Side-chain substitutions in a minibinder against an LprI-like domain protein

A leucine near the start of a helix, just past a short loop, marks this site on the target, a lysozyme inhibitor LprI-like N-terminal domain-containing protein. All structures and outcomes described here were computed from models of the interface, and none was measured.

Target sequence: MINRMRPVENELNSYTYENTRYCAEFLGYREKLHQKWDEELTKIYRLLMSKYSDSQKKSLKSEEIAWIKKRQKAIDKISSEMNGCLGGVVIENTEIDTIKSRAIELARRYDGL

Starting minibinder, 65 residues: MKKRTEKILEYIAAIADLINEFIEFMENIERRDGDDDDDDSELLEKALKVFLDLILKILEKILNE

Folding the sequences together gives this model.
């Protein structure tokens, strides 16, 4: 996971702007990285579910529901305080960091199986 | 035809927009009743880091024109 994602992060963090109207370009690369981490989280969640007992599946699903609610609360706070391009970039960065942290945690659980 | 001056003016306008957005954010957190002060500190740090990163990237564009 981390080694696969390192080139993706390096590419999408290093993009430069070709025009002077920045918001769509700023957000575009952040949104792509957000999507890539969401795909990785989905993959590792499915891998755990494929190995987990019925009890472990139920526990993990409950955890993910609670995690989704906590993440949404954080994003809602940002939306209530910030507008414009700055707000959009802060939202995407928060989504990326939160999803990446969760994906890495689930990957560590998978490696311990 | 090169529009170097027009590009620089757009870069400056983008900086001004970001400054106004950050000021609006600061005003928003000041108006709140003080709930979740630790969360406000964390959000302020994130917003400041993004603000400075975006300003720096725009300044690099200006210097490279």
């Amino acid at each position: 996971m981390i080694n696969r994602m390192r080139p993706v992060e390096n590419e999408l963090n290093s993009y430069t702007y070709e025009n002077t109207r920045y918001c769509a370009e700023f957000l575009g690369y952040r949104e792509k990285l957000h999507q890539k981490w969401d795909e990785e989280l989905t993959k590792i969640y499915r891998l755990l579910m494929s190995k987990y007992s019925d009890s472990q599946k139920k526990s993990l699903k409950s955890e993910e529901i609670a995690w989704i609610k906590k993440r949404q609360k954080a994003i809602d706070k940002i939306s209530s305080e910030m507008n414009g391009c700055l707000g959009g970039v802060v939202i995407e960065n928060t989504e990326i960091d939160t999803i990446k942290s969760r994906a890495i945690e689930l990957a560590r659980r998978y490696d311990g199986l | 035809m090169k529009k170097r001056t027009e590009k620089i003016l757009e870069y400056i306008a983008a900086i001004a927009d970001l400054i106004n957005e950050f000021i609006e954010f600061m005003e928003n957190i000041e108006r709140r009743d003080g709930d979740d002060d630790d969360d406000d500190s964390e959000l302020l740090e994130k917003a400041l880091k993004v603000f400075l990163d975006l300003i720096l990237k725009i300044l690099e564009k200006i210097l490279n024109e």

Both binder helices met that leucine, target L86. On helix 1, F22 lay against it and E21 hydrogen-bonded to its backbone, while F25, N28 and R32 gathered around target E81. Helix 2 ran from target K77 and I78, past L86, to the rings of target F26 and Y17. Each round altered the parent, meaning the best design up to that point.

Round 1 tried R32M+L43R, which was predicted to bind far more weakly and was dropped. Binder R32 had formed a salt bridge with target E81, and binder L43 had rested on target I78 and E81. The variant could not be placed reliably. Methionine cannot keep the bridge, and arginine brings charge to a partly nonpolar patch, so either may have hurt.

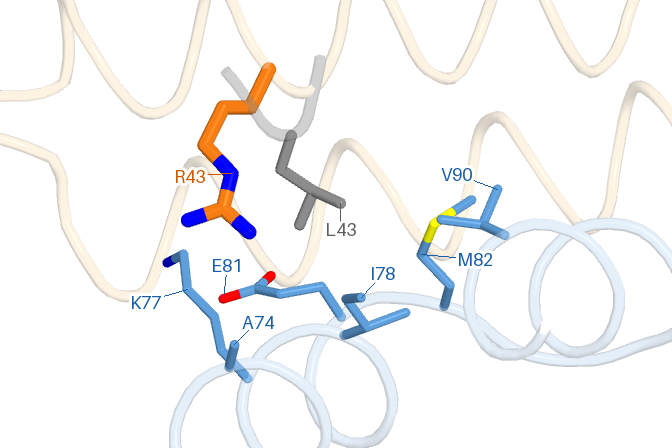
L43R on the parent's pose near target K77, I78, E81 and M82, with the old side chain gray, the new one orange and target residues blue. Only one of the repeated predictions is pictured each time, with dashes for its possible hydrogen bonds; a bond that most other predictions lack is treated as absent in the text.

In round 2, E21Q+L43K was predicted to be very harmful and was not kept. Binder E21 had hydrogen-bonded to the backbone of target C85 and L86. Exposed amides at a helix start generally favor a carboxylate, so glutamine may have been a poorer partner, while lysine put charge beside target I78. No dependable complex emerged to distinguish these effects.

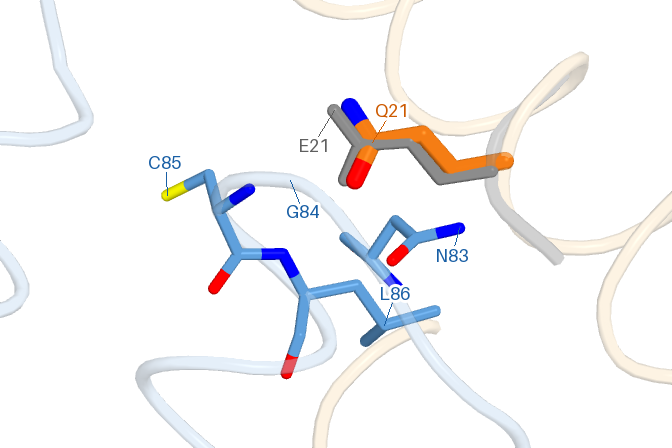
E21Q on the parent's pose, beside target G84, C85 and L86.

Round 3 combined K7R+F25M+I29F+I58A, and predicted binding fell sharply, leaving the parent in place. Binder F25 had covered target E81 and M82, and binder I58 had met target F26, whereas K7 and I29 made little or no contact. The variant's position was uncertain, but losing nonpolar surface on both helices is a plausible cause.

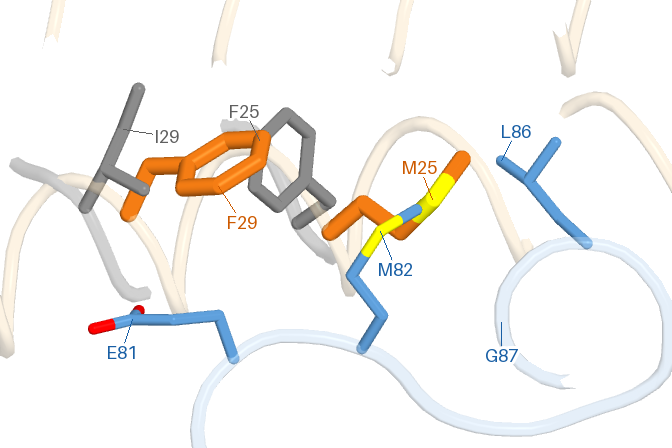
F25M+I29F on the parent's pose, near target E81, M82 and L86.

E24N+R32K, in round 4, was predicted to bind much more weakly and was set aside. Binder E24 had only grazed target N83, while binder R32 had paired with target E81. Lysine keeps the charge but lacks arginine's flat hydrogen-bonding head. That may have mattered, although the old contacts hardly explain why no credible binding mode remained.

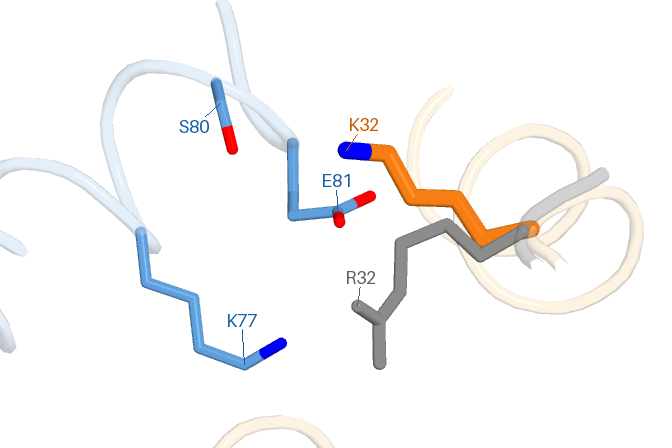
R32K on the parent's pose, with target K77, S80 and E81.

Round 5 introduced A14Y+L43V+A47V+F51D, a set predicted to be strongly harmful and discarded. Binder A14 had lacked a stable contact, while L43, A47 and, lightly, F51 had faced target I78, M82 and L86, respectively. The variant found no reliable placement. Aspartate beside a leucine and two valines, which favor helices less, could each have disturbed helix 2.

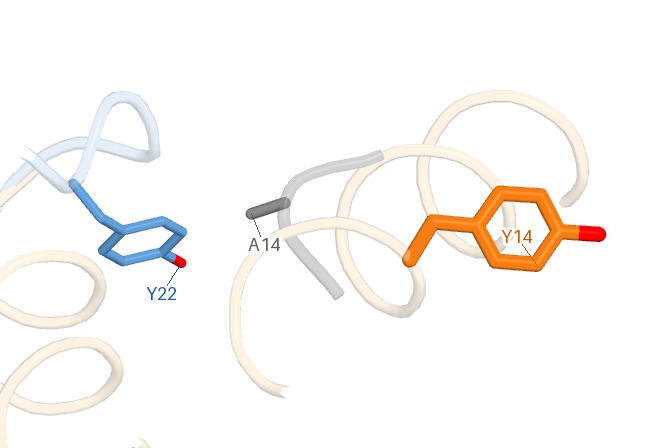
A14Y on the parent's pose, beside target Y22.

With L18F+R32K in round 6, binding was predicted to be far weaker, so the parent stayed. Binder L18 had just brushed target L86, and a rigid ring may have crowded that spot. Lysine again replaced the arginine paired with target E81. Both R32K variants lacked a trustworthy complex, which casts suspicion on that substitution without isolating it.

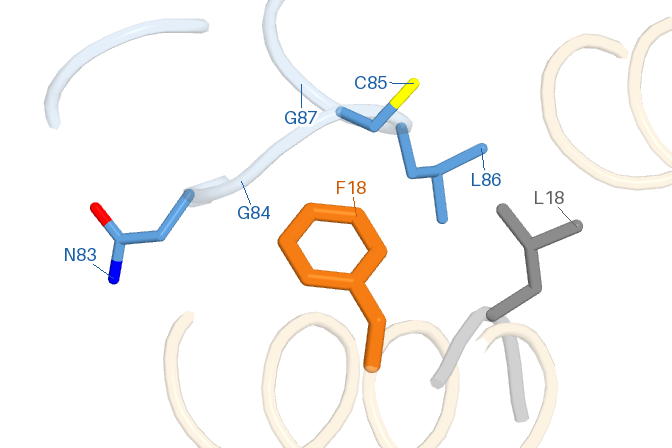
L18F on the parent's pose, near target G84, C85 and L86.

Round 7 tested E21Y+F25W, which was predicted to weaken binding greatly and went no further. Binder E21 and F25 had flanked the target loop from M82 to G84. The model could not settle on a new arrangement. Tyrosine probably gave up the backbone bonds to target C85 and L86, and both larger side chains may have been hard to accommodate.

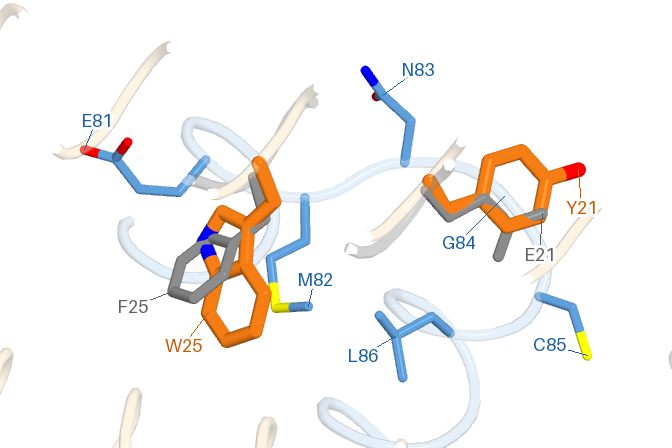
E21Y+F25W on the parent's pose, along target E81 through L86.

Round 8 tried A14Q+E24Q, which was predicted to bind more tightly and became the parent. Where alanine on helix 1 had made no lasting contact, binder Q14 hydrogen-bonded to the backbone of target T20 and Y22 and lay against R21. Binder Q24 still only skimmed target N83. Elsewhere, binder I29 closed onto target E81, and binder L54 and K57 onto target Y22. An amide long enough to reach the loop backbone is the likelier explanation, though neither substitution was tested alone.

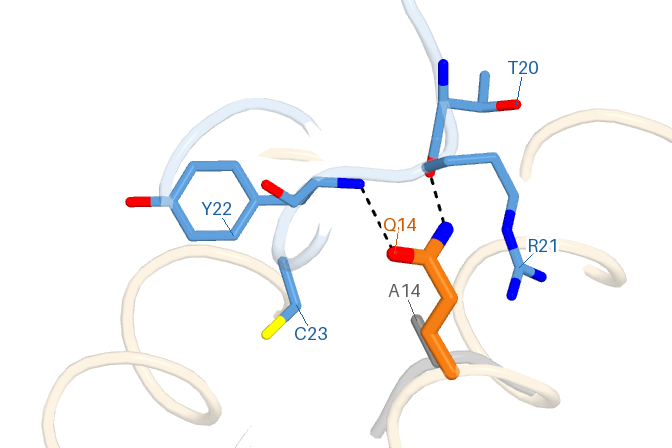
A14Q with target T20, R21, Y22 and C23.

I29L, in round 9, was predicted to be harmless but offered no clear gain, and isoleucine stayed. Binder I29 had leaned on target E81, which leucine scarcely reached. That contact therefore seemed to contribute little.

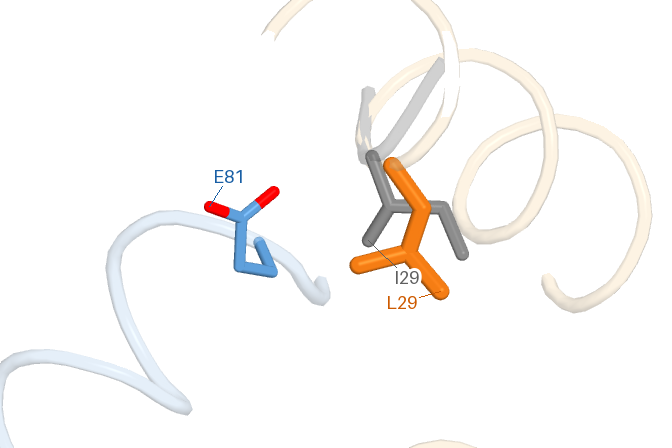
I29L beside target E81.

In round 10, Y11F+D17S+L18I+E21S was predicted to bind far more weakly and was dropped. Binder Y11 had rested on target T20, D17 had no regular partner, and L18 had lightly touched target C23 and L86. No convincing complex resulted. Serine was probably too short to reproduce the bonds from binder E21 to the target backbone, though the other substitutions may have contributed.

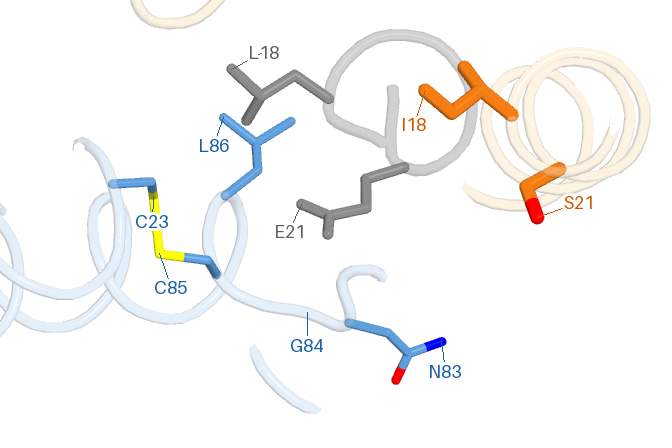
E21S+L18I on the parent's pose, near target C23, G84, C85 and L86.

Round 11 paired N28I+A47E, with a large predicted loss of binding, and the parent was retained. Binder N28 had hydrogen-bonded to the backbone of target E81, which an isoleucine side chain cannot do. Binder A47 had sat against target M82, where glutamate would add bulk and charge. Either could explain why the variant had no well-defined position.

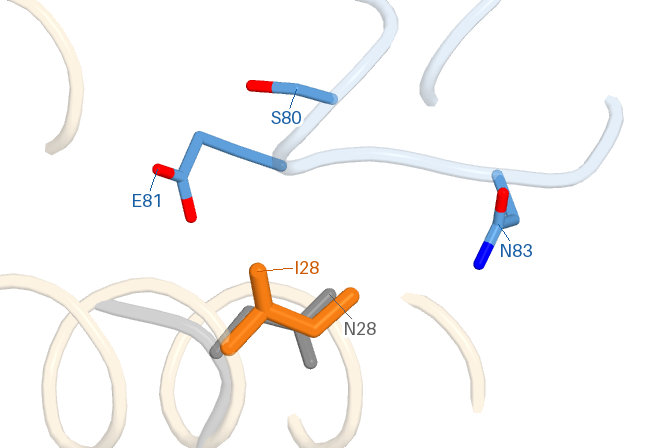
N28I on the parent's pose, with target S80, E81 and N83.

R32H, in round 12, was predicted to be helpful and was carried forward. The binder's arginine had bridged to target E81 but also lay near the like charge of target K77. Histidine stayed against E81 and replaced the bridge with a hydrogen bond. A mostly neutral polar ring may satisfy E81 without repelling K77. Lysine would keep that repulsion and methionine would lack the bond, consistent with the earlier rounds.

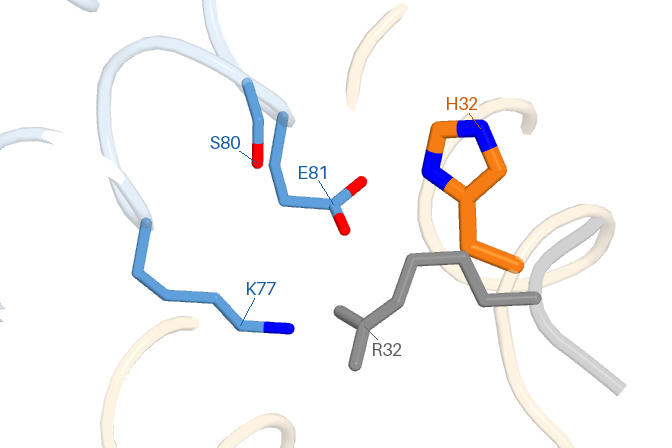
R32H with target K77, S80 and E81.

Round 13 brought Y11R+F22V+N28S+F51H, predicted to be severely harmful and not adopted. Binder Y11 had no persistent contact in this parent, but F22 and F51 both pressed on target L86, and N28 held the backbone of target E81. The variant could not be positioned with confidence. Smaller or more polar side chains probably covered L86 less well, and serine may have fallen short of E81.

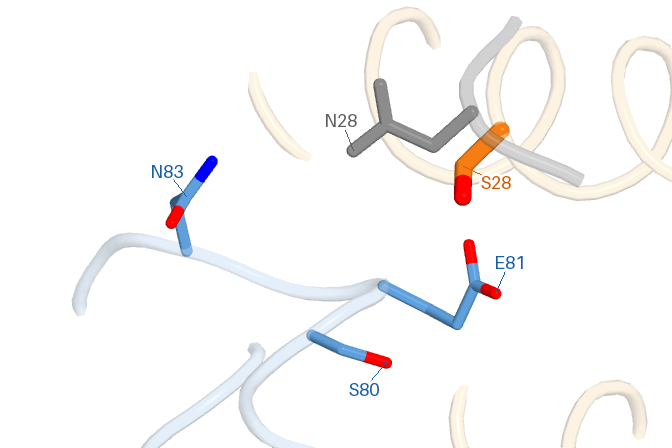
N28S on the parent's pose, near target S80, E81 and N83.

In round 14, V50A+K57W was predicted to bind more weakly, and the parent stood. Binder K57 by then had no stable partner, and tryptophan reached target Y15, Y22, E25 and F26. However, binder V50 had spanned target L86, V89 and V90, and alanine kept only V89. The binder shifted: its L54 gained target V89, but N28 and H32 lost their packing against target E81, as did F51 against target L86. Losses at the center apparently outweighed gains at the edge.

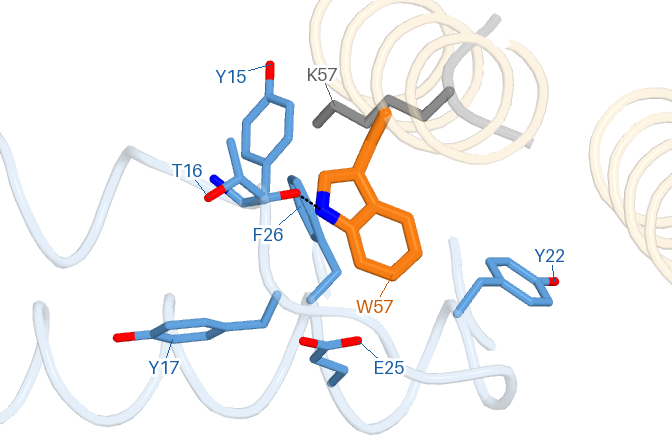
K57W among target Y15, Y17, Y22, E25 and F26.

In round 15, K3E+K57W+I58L+E60R was predicted to bind more tightly, and all four were kept. With binder V50 intact, W57 replaced the unengaged lysine, lay against target Y17, T20, R21, Y22, C23 and F26, and hydrogen-bonded to the Y17 backbone. Binder positions 3, 58 and 60 had no consistent contact before or after. Binder K7 and Q14 gained contacts with target R21, and binder L18 with target L86. The indole's broad face and NH suit this aromatic patch and probably drove the gain, although indirect effects of the other substitutions cannot be excluded.

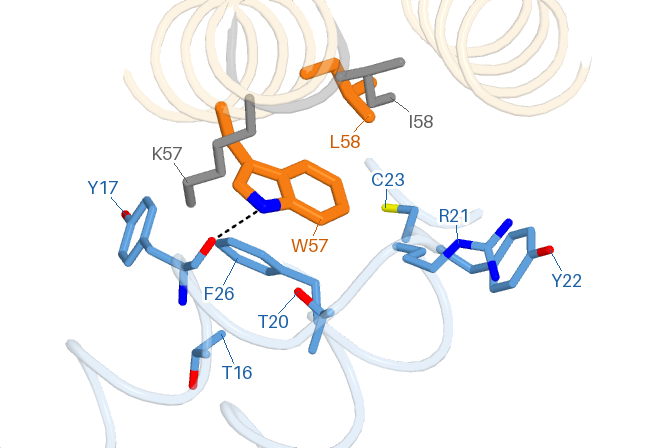
K57W+I58L with target Y17, T20, R21, Y22, C23 and F26.

Round 16 tested Q14V+L43Y, which was predicted to bind much more weakly and was discarded. Binder Q14 had bonded to the backbone of target R21 and C23, and binder L43 had fitted against target K77, I78 and E81. No reliable complex was found. Valine cannot make those side-chain bonds, and tyrosine may have been too large for the leucine's place.

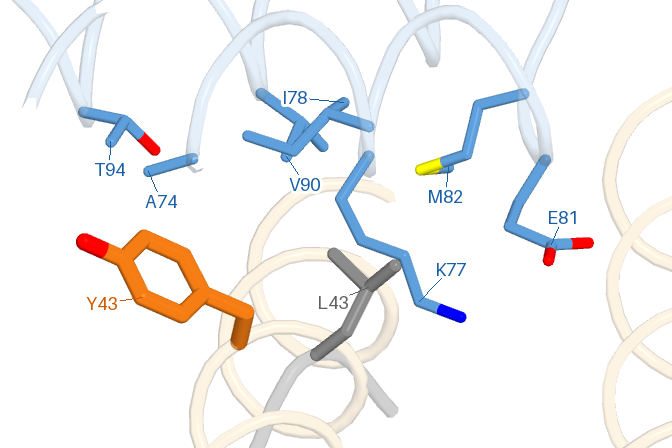
L43Y on the parent's pose, near target K77, I78, E81 and M82.

D39E, in round 17, left predicted binding essentially unchanged, so aspartate stayed. Neither side chain, near the start of binder helix 2, made a lasting target contact, and the charge was the same.

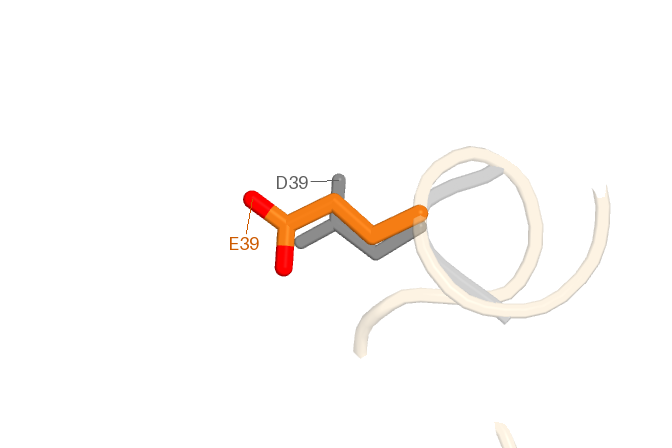
D39E, with no target residue close enough to be drawn.

The best design was the one from round 15, carrying K3E+A14Q+E24Q+R32H+K57W+I58L+E60R. It was predicted to bind far more tightly than the start, with a confidently modelled interface.

Final sequence: MKERTEKILEYIAQIADLINEFIQFMENIERHDGDDDDDDSELLEKALKVFLDLILWLLRKILNE

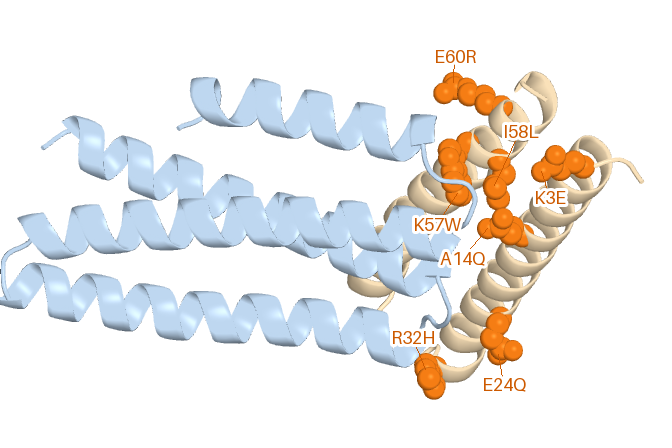
The final complex, with the target pale blue, the binder pale orange and side chains that differ from the start as orange spheres.

Overall, the predictions favored a nonpolar center, with binder L18, F22, V50, F51 and L54 around target L86, F25 and a small A47 against target M82, and L43 against target I78. Around it they favored polar side chains that reached the target backbone: binder E21 at C85 and L86, N28 at E81, and Q14 at R21 and C23. At the two ends, they preferred histidine to arginine at binder position 32, beside target E81 and K77, and supported tryptophan at 57, among target Y17, Y22 and F26, when V50 was retained.

Binder positions 29 and 39 tolerated conservative substitutions. The predictions disfavored every variant that replaced binder E21, F25, N28 or L43, put charge at 47 or 51, or shrank F22 or V50. Those substitutions always came with others, so they mark risks to avoid without establishing what each cost alone.